Antibody substitutions against ribosomal protein eL31

An arginine on a strand of the target, touched by both antibody chains, marks this site on large ribosomal subunit protein eL31 from Aeropyrum pernix.

Target sequence: MPSEGTWVYVVNLRRVYWGRRTRRAIRAVRMVREFVRRHTKADEVVIDNELNNYIWSRSREKPPARVKIIVSIREEEPEEGGERIRKAVVRLAGRKLRPGRYKG

Starting antibody Fv: VH: QVQLQQSGPRLVRPSQTLSLTCAISGDSVSSDSAAWSWIRQSPSRGLEWLGRTYYRSDWYNDYAVSVKSRITVNPDTSRNQFTLQLNSVTPEDTALYYCARHDYDSWGYYFDYWGQGTLVTVSS VL: QSALTQPASVSGSPGQSITISCTGTSSDVGGWNYVSWYQQHPDKAPKVLLYEVSNRPSGVSSRFSGSKSGNTASLTISGLQAEDQADYHCSSYTYDSTYVFGGGTKLTVL

Here is the predicted structure of the unmutated complex.
């Protein structure tokens, strides 16, 4: 059985500064999504508005270099049947949370 | 510890704008570990979340789809309060209005402190 | 219409256990683990009982427990007491970054 649970990660976003300035925030959001897919094997990744707003907060050219996230993993069955879908929902973590597994 | 104090009852005519105020003590409206919501309650609809304001390096809002075209929630950092503005009210907006805090640093998306409620009546 | 479905009323005798259901969709109750329950006594603001389906804030009795299966969350109150007579509301976060509530359940202690 695939596990469900909640994890806290810190994502290093500094590589977005290596590309075009006008796309840095877009690439930062994409980097978070890819990070979550790779670490959790999620089929779908939902980014909460608060996290998205934080990444864009200063400008599209100045995303934060690191971001702490909470990732909740759920398995669900589609309406039409078929295989279960592994969904990750991602929100901005509070500053005091440490990385690691929190809930099973 | 945290307390939310709301303005008193309101009688508003249809088509006018409803304005309510929620004063905060024990926390800051600009805290980047909180969000500040308005929720209303009526016998026919129960509790209904309307919207929130929060500060994360800048000010942001999220609004319920049902009121998104008519609602504004604004912080007032100098008075440590936040306000609800709901335009073009109808009798369907008659309800008991609550302000509430969502503590971002805690684990849940839940409302840990509530104001006392403000009764709003919309009638001619 | 409330977005989440709860029974309008439930009742029980002191000492019994009762369960209140809260049914939503795959984009709220089923899609998130951010289901909360609130107790509301007459003329009072709601007070949180559970968050994230089953977690109790400090100061909330262990008689209150929660669970979720599919699109339905449940609040169970064991060892029912007279003070438990109140309205109970469920809520859930949504994929649109909003909150939705159930219609509320009136609990009567017989």
């Amino acid at each position: 059985m695939p596990s469900e649970g909640t994890w806290v990660y810190v994502v290093n976003l500094r590589r977005v500064y290596w590309g075009r300035r006008t796309r840095r925030a877009i690439r930062a959001v994409r980097m978070v999504r890819e990070f979550v897919r790779r670490h959790t094997k999620a089929d779908e990744v939902v980014i909460d508005n608060e996290l998205n707003n934080y990444i864009w907060s200063r400008s599209r050219e100045k995303p934060p270099a690191r971001v702490k996230i909470i990732v909740s993993i759920r398995e669900e069955e589609p309406e039409e049947g078929g295989e279960r879908i592994r969904k990750a929902v991602v929100r901005l973590a509070g500053r005091k949370l440490r990385p690691g597994r929190y809930k099973g | 510890q945290v307390q939310l104090q709301q303005s008193g009852p309101r009688l508003v005519r249809p088509s006018q704008t409803l304005s309510l105020t929620c004063a905060i003590s024990g926390d800051s409206v600009s805290s980047d570990s909180a969000a500040w919501s308005w929720i209303r309650q009526s016998p026919s609809r129960g509790l209904e979340w309307l919207g929130r304001t929060y500060y994360r390096s800048d000010w942001y809002n999220d609004y319920a789809v049902s009121v998104k075209s008519r609602i504004t929630v604004n912080p007032d950092t100098s008075r440590n309060q936040f306000t609800l503005q709901l335009n073009s009210v109808t009798p369907e907006d008659t309800a008991l209005y609550y302000c509430a805090r969502h503590d971002y640093d805690s684990w849940g998306y839940y409302f840990d402190y509530w104001g006392q409620g403000t009764l709003v009546t919309v009638s001619s | 219409q409330s977005a989440l479905t709860q029974p309008a009323s439930v009742s029980g005798s002191p000492g019994q256990s009762i369960t209140i259901s809260c049914t939503g969709t795959s984009s709220d109750v089923g899609g998130w683990n951010y289901v909360s329950w609130y107790q509301q006594h007459p003329d009072k603001a709601p007070k949180v009982l559970l968050y994230e389906v089953s977690n109790r804030p400090s100061g909330v009795s262990s008689r209150f427990s929660g669970s979720k299966s599919g699109n339905t969350a449940s609040l169970t109150i064991s060892g029912l007491q007279a003070e438990d007579q109140a309205d109970y509301h469920c809520s859930s976060y949504t994929y649109d970054s909003t909150y939705v509530f159930g219609g509320g359940t009136k609990l009567t202690v017989l």

Every structure and outcome here is computed, and none has been checked by experiment. Binder residues carry H: for the heavy chain or L: for the light chain, while target residues have no prefix. Numbering runs sequentially along each chain.

The arginine is R91. In the starting design, which is the first baseline, it meets H:W107, H:Y109 and L:Y34. CDR-H2 faces the helix bearing E50 and N53, CDR-L3 gathers around D48, and CDR-L1 reaches R74.

The first candidate is H:Y54H, in CDR-H2, and computed binding goes down. The tyrosine rests against E50 and hydrogen bonds to N53. A shorter histidine may not manage both, but the model cannot place this variant reliably, so its contacts are unknown.

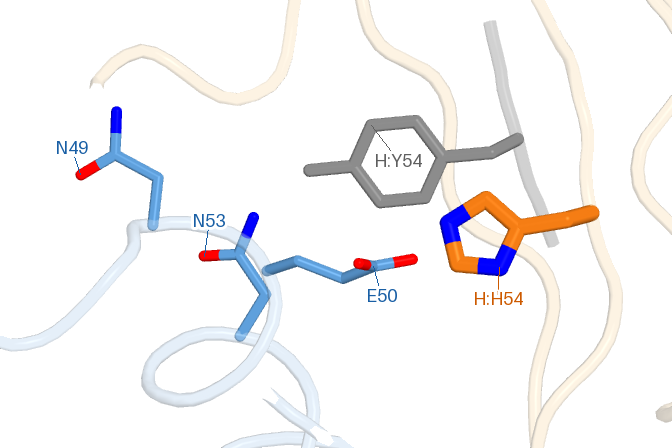
H:Y54H beside N49, E50 and N53, with the old side chain gray, the new one orange and target residues blue. The close-ups each come from a single predicted structure, whose polar contacts are dashed; a bond that most other predictions lack is treated as absent in the text.

H:Y104W, in CDR-H3, is predicted to be tolerated, without benefit. Tryptophan covers E50, L92, A93 and G94 as tyrosine does, and exchanges a hydrogen bond to the A93 backbone for one to E50. Either ring seems to suit this surface, and the baseline keeps tyrosine.

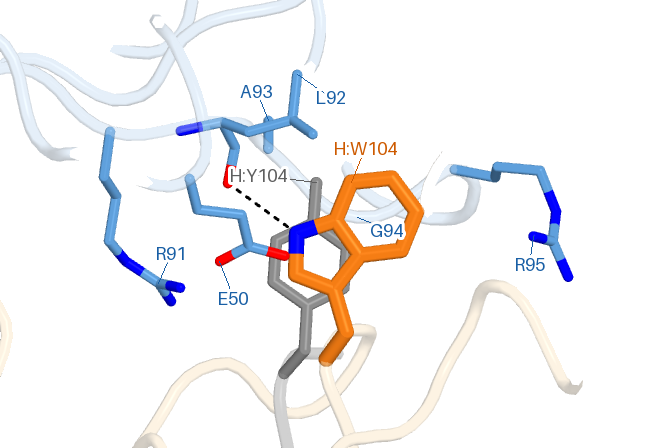
H:Y104W with E50 and the stretch from R91 to R95.

Pairing H:W107F with L:N33D is predicted to weaken binding slightly. Phenylalanine stays on the largely hydrophobic patch of T6, I70, L97 and Y102 but loses V8. In CDR-L1, aspartate turns a hydrogen bond with R74 into a salt bridge. The two effects cannot be separated, and the pair is dropped.

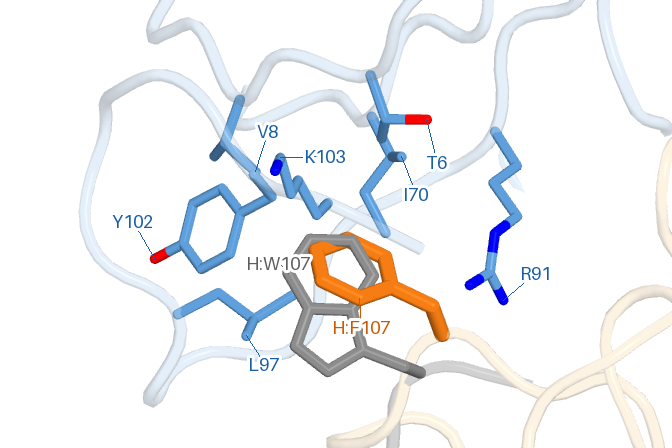
H:W107F among T6, V8, I70, L97 and Y102.

With H:W107F and L:Y99W, the modelled interface improves slightly. This time phenylalanine keeps V8 and adds G104, though the backbone hydrogen bond to R91 goes. Position L:99 makes no lasting target contact with either side chain, so any contribution from it is probably indirect. Both substitutions enter the baseline.

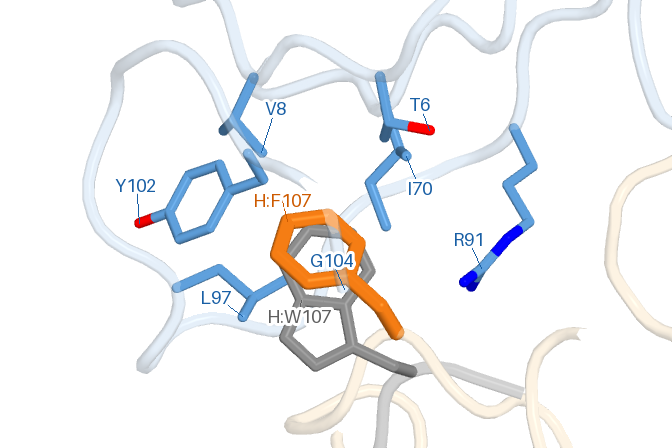
H:W107F with V8, I70, L97, Y102 and G104.

The next candidate combines H:S106L, L:N33D, L:S36T and L:E52Y, and computed binding goes up. Where serine only grazes R91, leucine bonds to it through the backbone and settles on T6, I70, L97 and Y102, while H:F107 gives up part of that patch. L:D33 forms a salt bridge with R74, L:Y52 hydrogen bonds to T6, and L:T36 has no stable target contact. All four are carried forward, with no way to assign the credit.

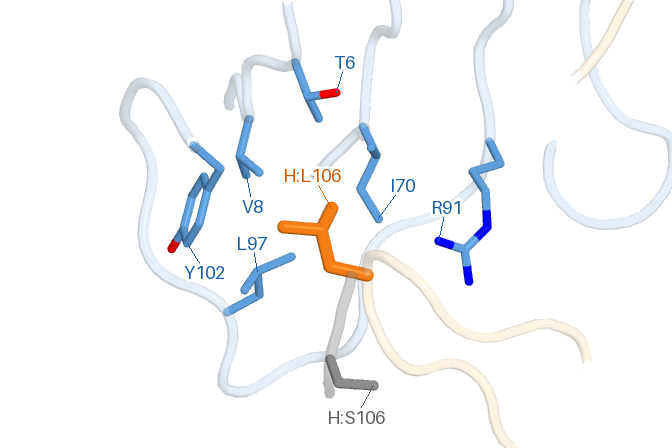
H:S106L with T6, I70, R91, L97 and Y102.

H:L106S together with L:W32Y leaves the antibody slightly less likely to bind, by the model. Serine gives up the leucine's hydrophobic contacts, although H:F107 regains Y102. The smaller ring at L:32 keeps V89 but loses D48. Either loss could matter, and the baseline stands.

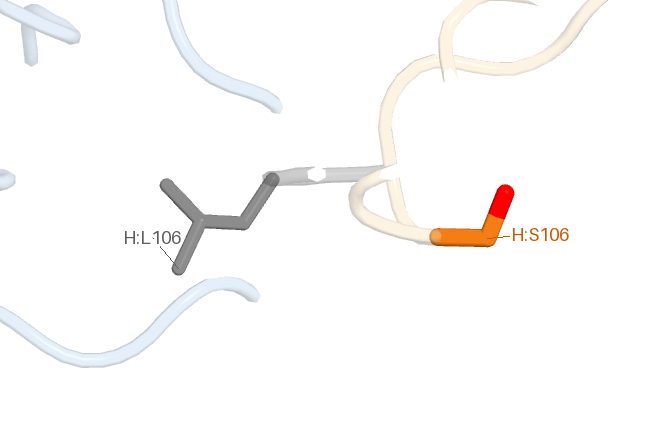
H:L106S, with the old binder laid onto the new pose and no target residue near enough to draw.

The combination of H:Y60L, H:Y109Q, L:G31Y and L:Y52Q is predicted to be severely damaging. It removes tyrosines that hydrogen bond to the N53 backbone, E50 and T6, and adds bulk to a glycine whose backbone bonds to R74. No trustworthy arrangement of the complex emerges, so the cause stays open and the set is discarded.

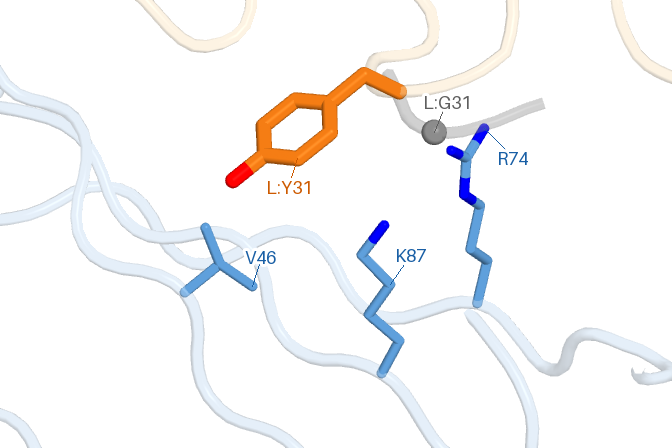
L:G31Y near V46, R74 and K87.

H:D58K, H:H102Q, H:L106S and L:D96S are jointly predicted to strengthen binding, and they join the baseline. The new side chains explain little: H:K58, H:S106 and L:S96 only brush S57, R91 and N49, respectively, and H:Q102 has no persistent contact. Around them, H:Y104 gains a hydrogen bond between its backbone and that of G94, H:D105 meets K96, and H:F107 returns to Y102. CDR-H3 may be settling differently, and the leucine appears dispensable in this setting.

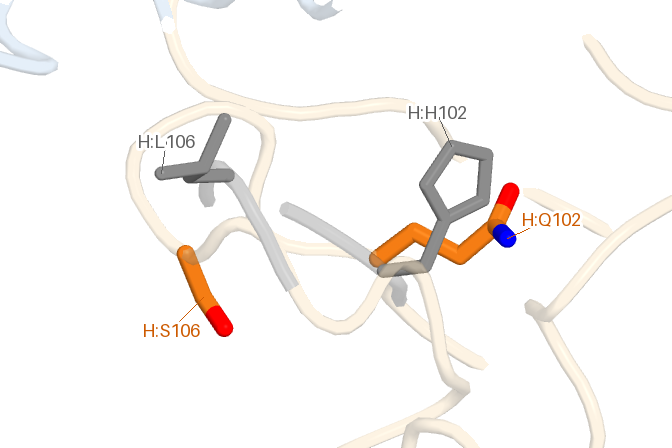
H:L106S and H:H102Q, with the old binder laid onto the new pose and no target residue within drawing range.

Under H:Y60K, H:D105I and L:Y95T, the modelled interface deteriorates sharply. In the baseline, H:Y60 lies against N53 and S57, H:D105 hydrogen bonds to the K96 backbone, and L:Y95 covers V46 and V89 while bonding to K87. The replacements remove two rings and a hydrogen bond acceptor, but their placement is too uncertain to show which matters. None is kept.

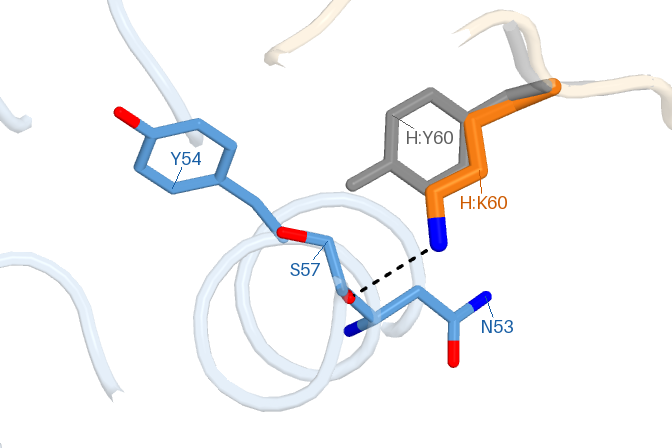
H:Y60K beside N53, Y54 and S57 of the target.

H:S57D with H:Y109W leaves computed binding about level. The aspartate gains a hydrogen bond to target Y54 and a salt bridge with R95. Tryptophan stays against R91 but lacks the tyrosine's hydrogen bond to E50, and L:Y52 loses its packing against T6 and K103. Gains and losses may cancel, and the baseline is unchanged.

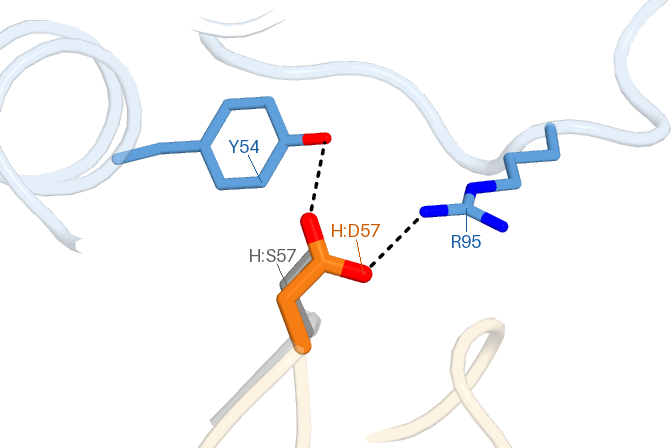
H:S57D with target residues Y54 and R95.

A candidate carrying H:R56Y and H:Q102H is less likely to bind, by the model, and is set aside. Where arginine contacts L92, tyrosine also reaches target Y54, R95 and the A93 backbone, while H:102 remains without a stable contact. Elsewhere, H:Y54 loses its contact with E50. Removing a positive charge near that glutamate could be costly, but the histidine may be responsible instead.

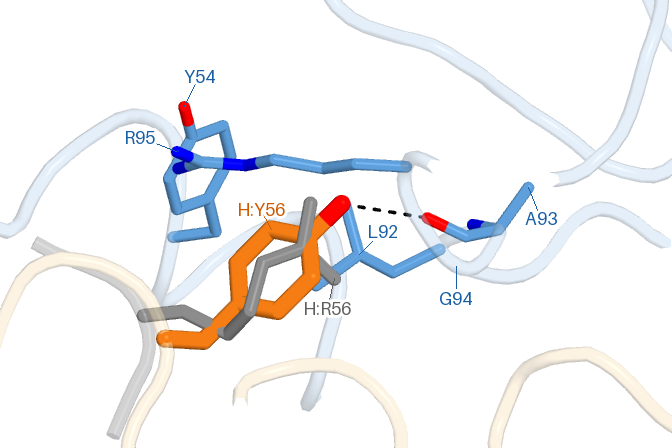
H:R56Y with target Y54 and the stretch from L92 to R95.

Together, H:R101K, H:Y109W and L:T94D are predicted to be merely tolerated, and are not adopted. Only H:109 has a lasting target contact, again keeping R91 and giving up E50. The salt bridge to E50 passes from H:R52 to H:R56, which may be an even trade.

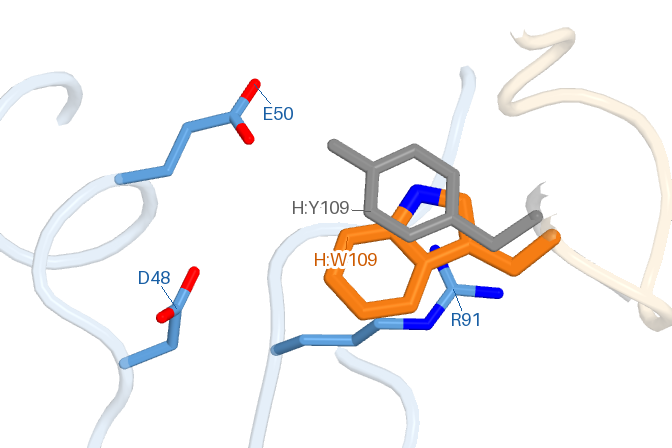
H:Y109W with D48, E50 and R91.

H:S57D alone makes little difference to the modelled interface. The serine only skims target Y54, and the aspartate now hydrogen bonds to target S57, without the earlier bridge to R95. Its shifting partners suggest that neither arrangement adds much. Serine stays.

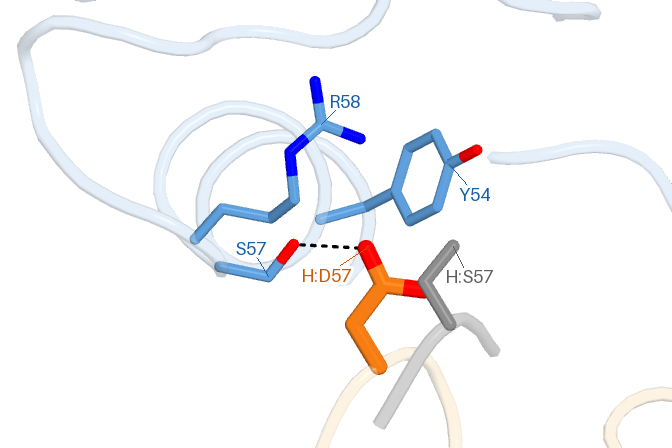
H:S57D beside target Y54, S57 and R58.

On its own, H:Y109W is predicted to be advantageous and enters the baseline. The hydrogen bond to E50 disappears while the contact with R91 remains. A broader ring may lie better against the arginine, as tryptophan often does in cation–π pairs. The contacts do not establish this, and the two level results with this substitution suggest that accompanying changes can cancel its benefit.

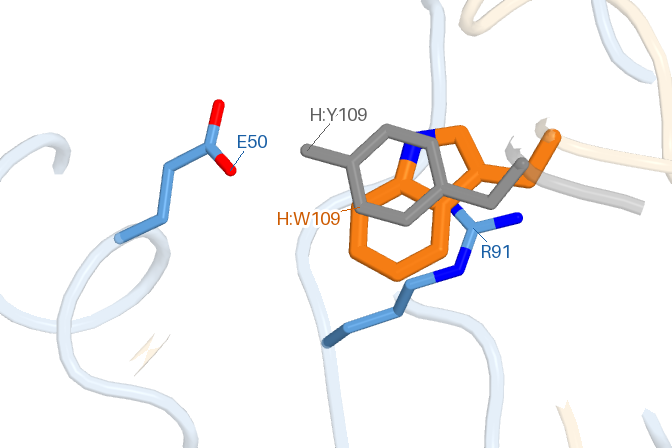
H:Y109W next to E50 and R91.

Computed binding goes down with H:S57E, H:Q102E and L:R56K, so the baseline holds. H:E57 lies against target S57 and R58, which serine barely reaches, and the other two positions have no stable target contact before or after. H:F107 loses I70, and L:W32 loses D48 and R91. An acid at H:102 might sit poorly near E50, but this candidate does not isolate it.

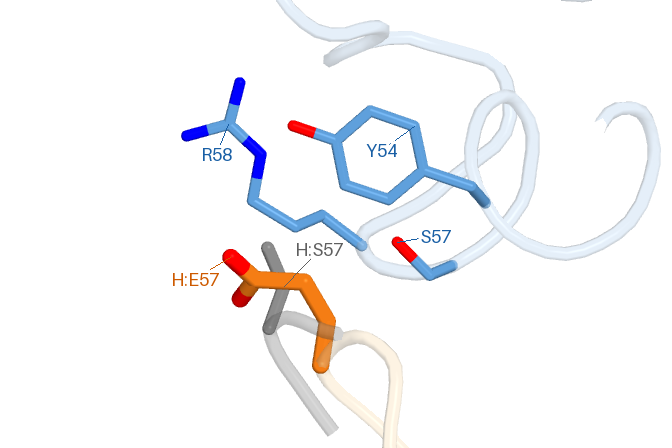
H:S57E with target Y54, S57 and R58.

H:Q102Y combined with H:W109Y is predicted to weaken binding. Both tyrosines gain hydrogen bonds to E50, and H:109 still touches R91, but H:F107 loses I70 and H:Y60 loses target S57. Undoing the favorable tryptophan plausibly explains at least part of the decline. Neither substitution is kept.

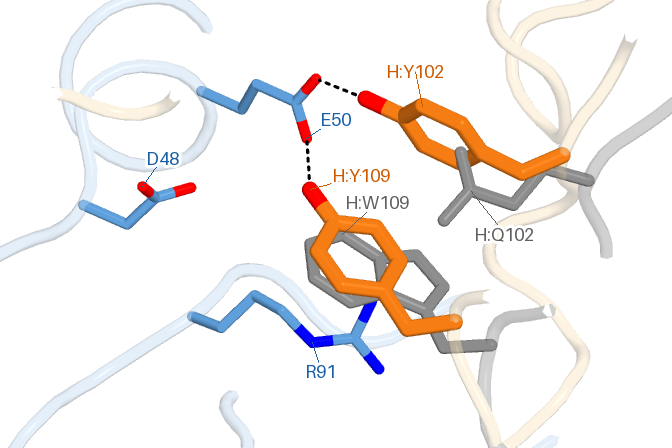
H:W109Y and H:Q102Y with D48, E50 and R91.

The best design is the baseline reached by adding H:Y109W alone, and the model finds it far more likely to bind than the start. It carries H:D58K, H:H102Q, H:W107F, H:Y109W, L:N33D, L:S36T, L:E52Y, L:D96S and L:Y99W.

Final sequence: VH: QVQLQQSGPRLVRPSQTLSLTCAISGDSVSSDSAAWSWIRQSPSRGLEWLGRTYYRSKWYNDYAVSVKSRITVNPDTSRNQFTLQLNSVTPEDTALYYCARQDYDSFGWYFDYWGQGTLVTVSS VL: QSALTQPASVSGSPGQSITISCTGTSSDVGGWDYVTWYQQHPDKAPKVLLYYVSNRPSGVSSRFSGSKSGNTASLTISGLQAEDQADYHCSSYTYSSTWVFGGGTKLTVL

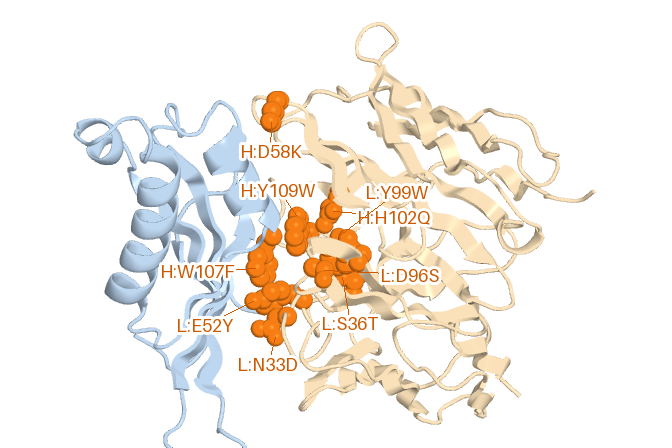
The final complex, with the target pale blue, the binder pale orange and side chains that differ from the start as orange spheres.

The predictions favor aromatic side chains around R91, supplied by H:W109, L:W32 and L:Y34. Tryptophan over tyrosine at H:109, and tyrosine over histidine at H:54 beside E50, are the preferences supported by single substitutions. Phenylalanine at H:107 on the I70 and Y102 patch, tyrosine at L:52 against T6, and aspartate at L:33 opposite R74 are favored only as members of groups.

The best model also matches charges, with H:R52 and H:R56 at E50 and H:D32 at R95, and offers D48 the hydroxyls of L:Y93 and L:S97. H:104 accepts tyrosine or tryptophan, while an acid at H:57 brings no predicted gain. The predictions argue for keeping tyrosine at H:60 and L:95, aspartate at H:105 and glutamine at H:102, since every candidate replacing them fares worse, though always alongside other substitutions. They also argue against choosing a side chain just to add a hydrogen bond to E50, especially at the expense of the larger ring against R91.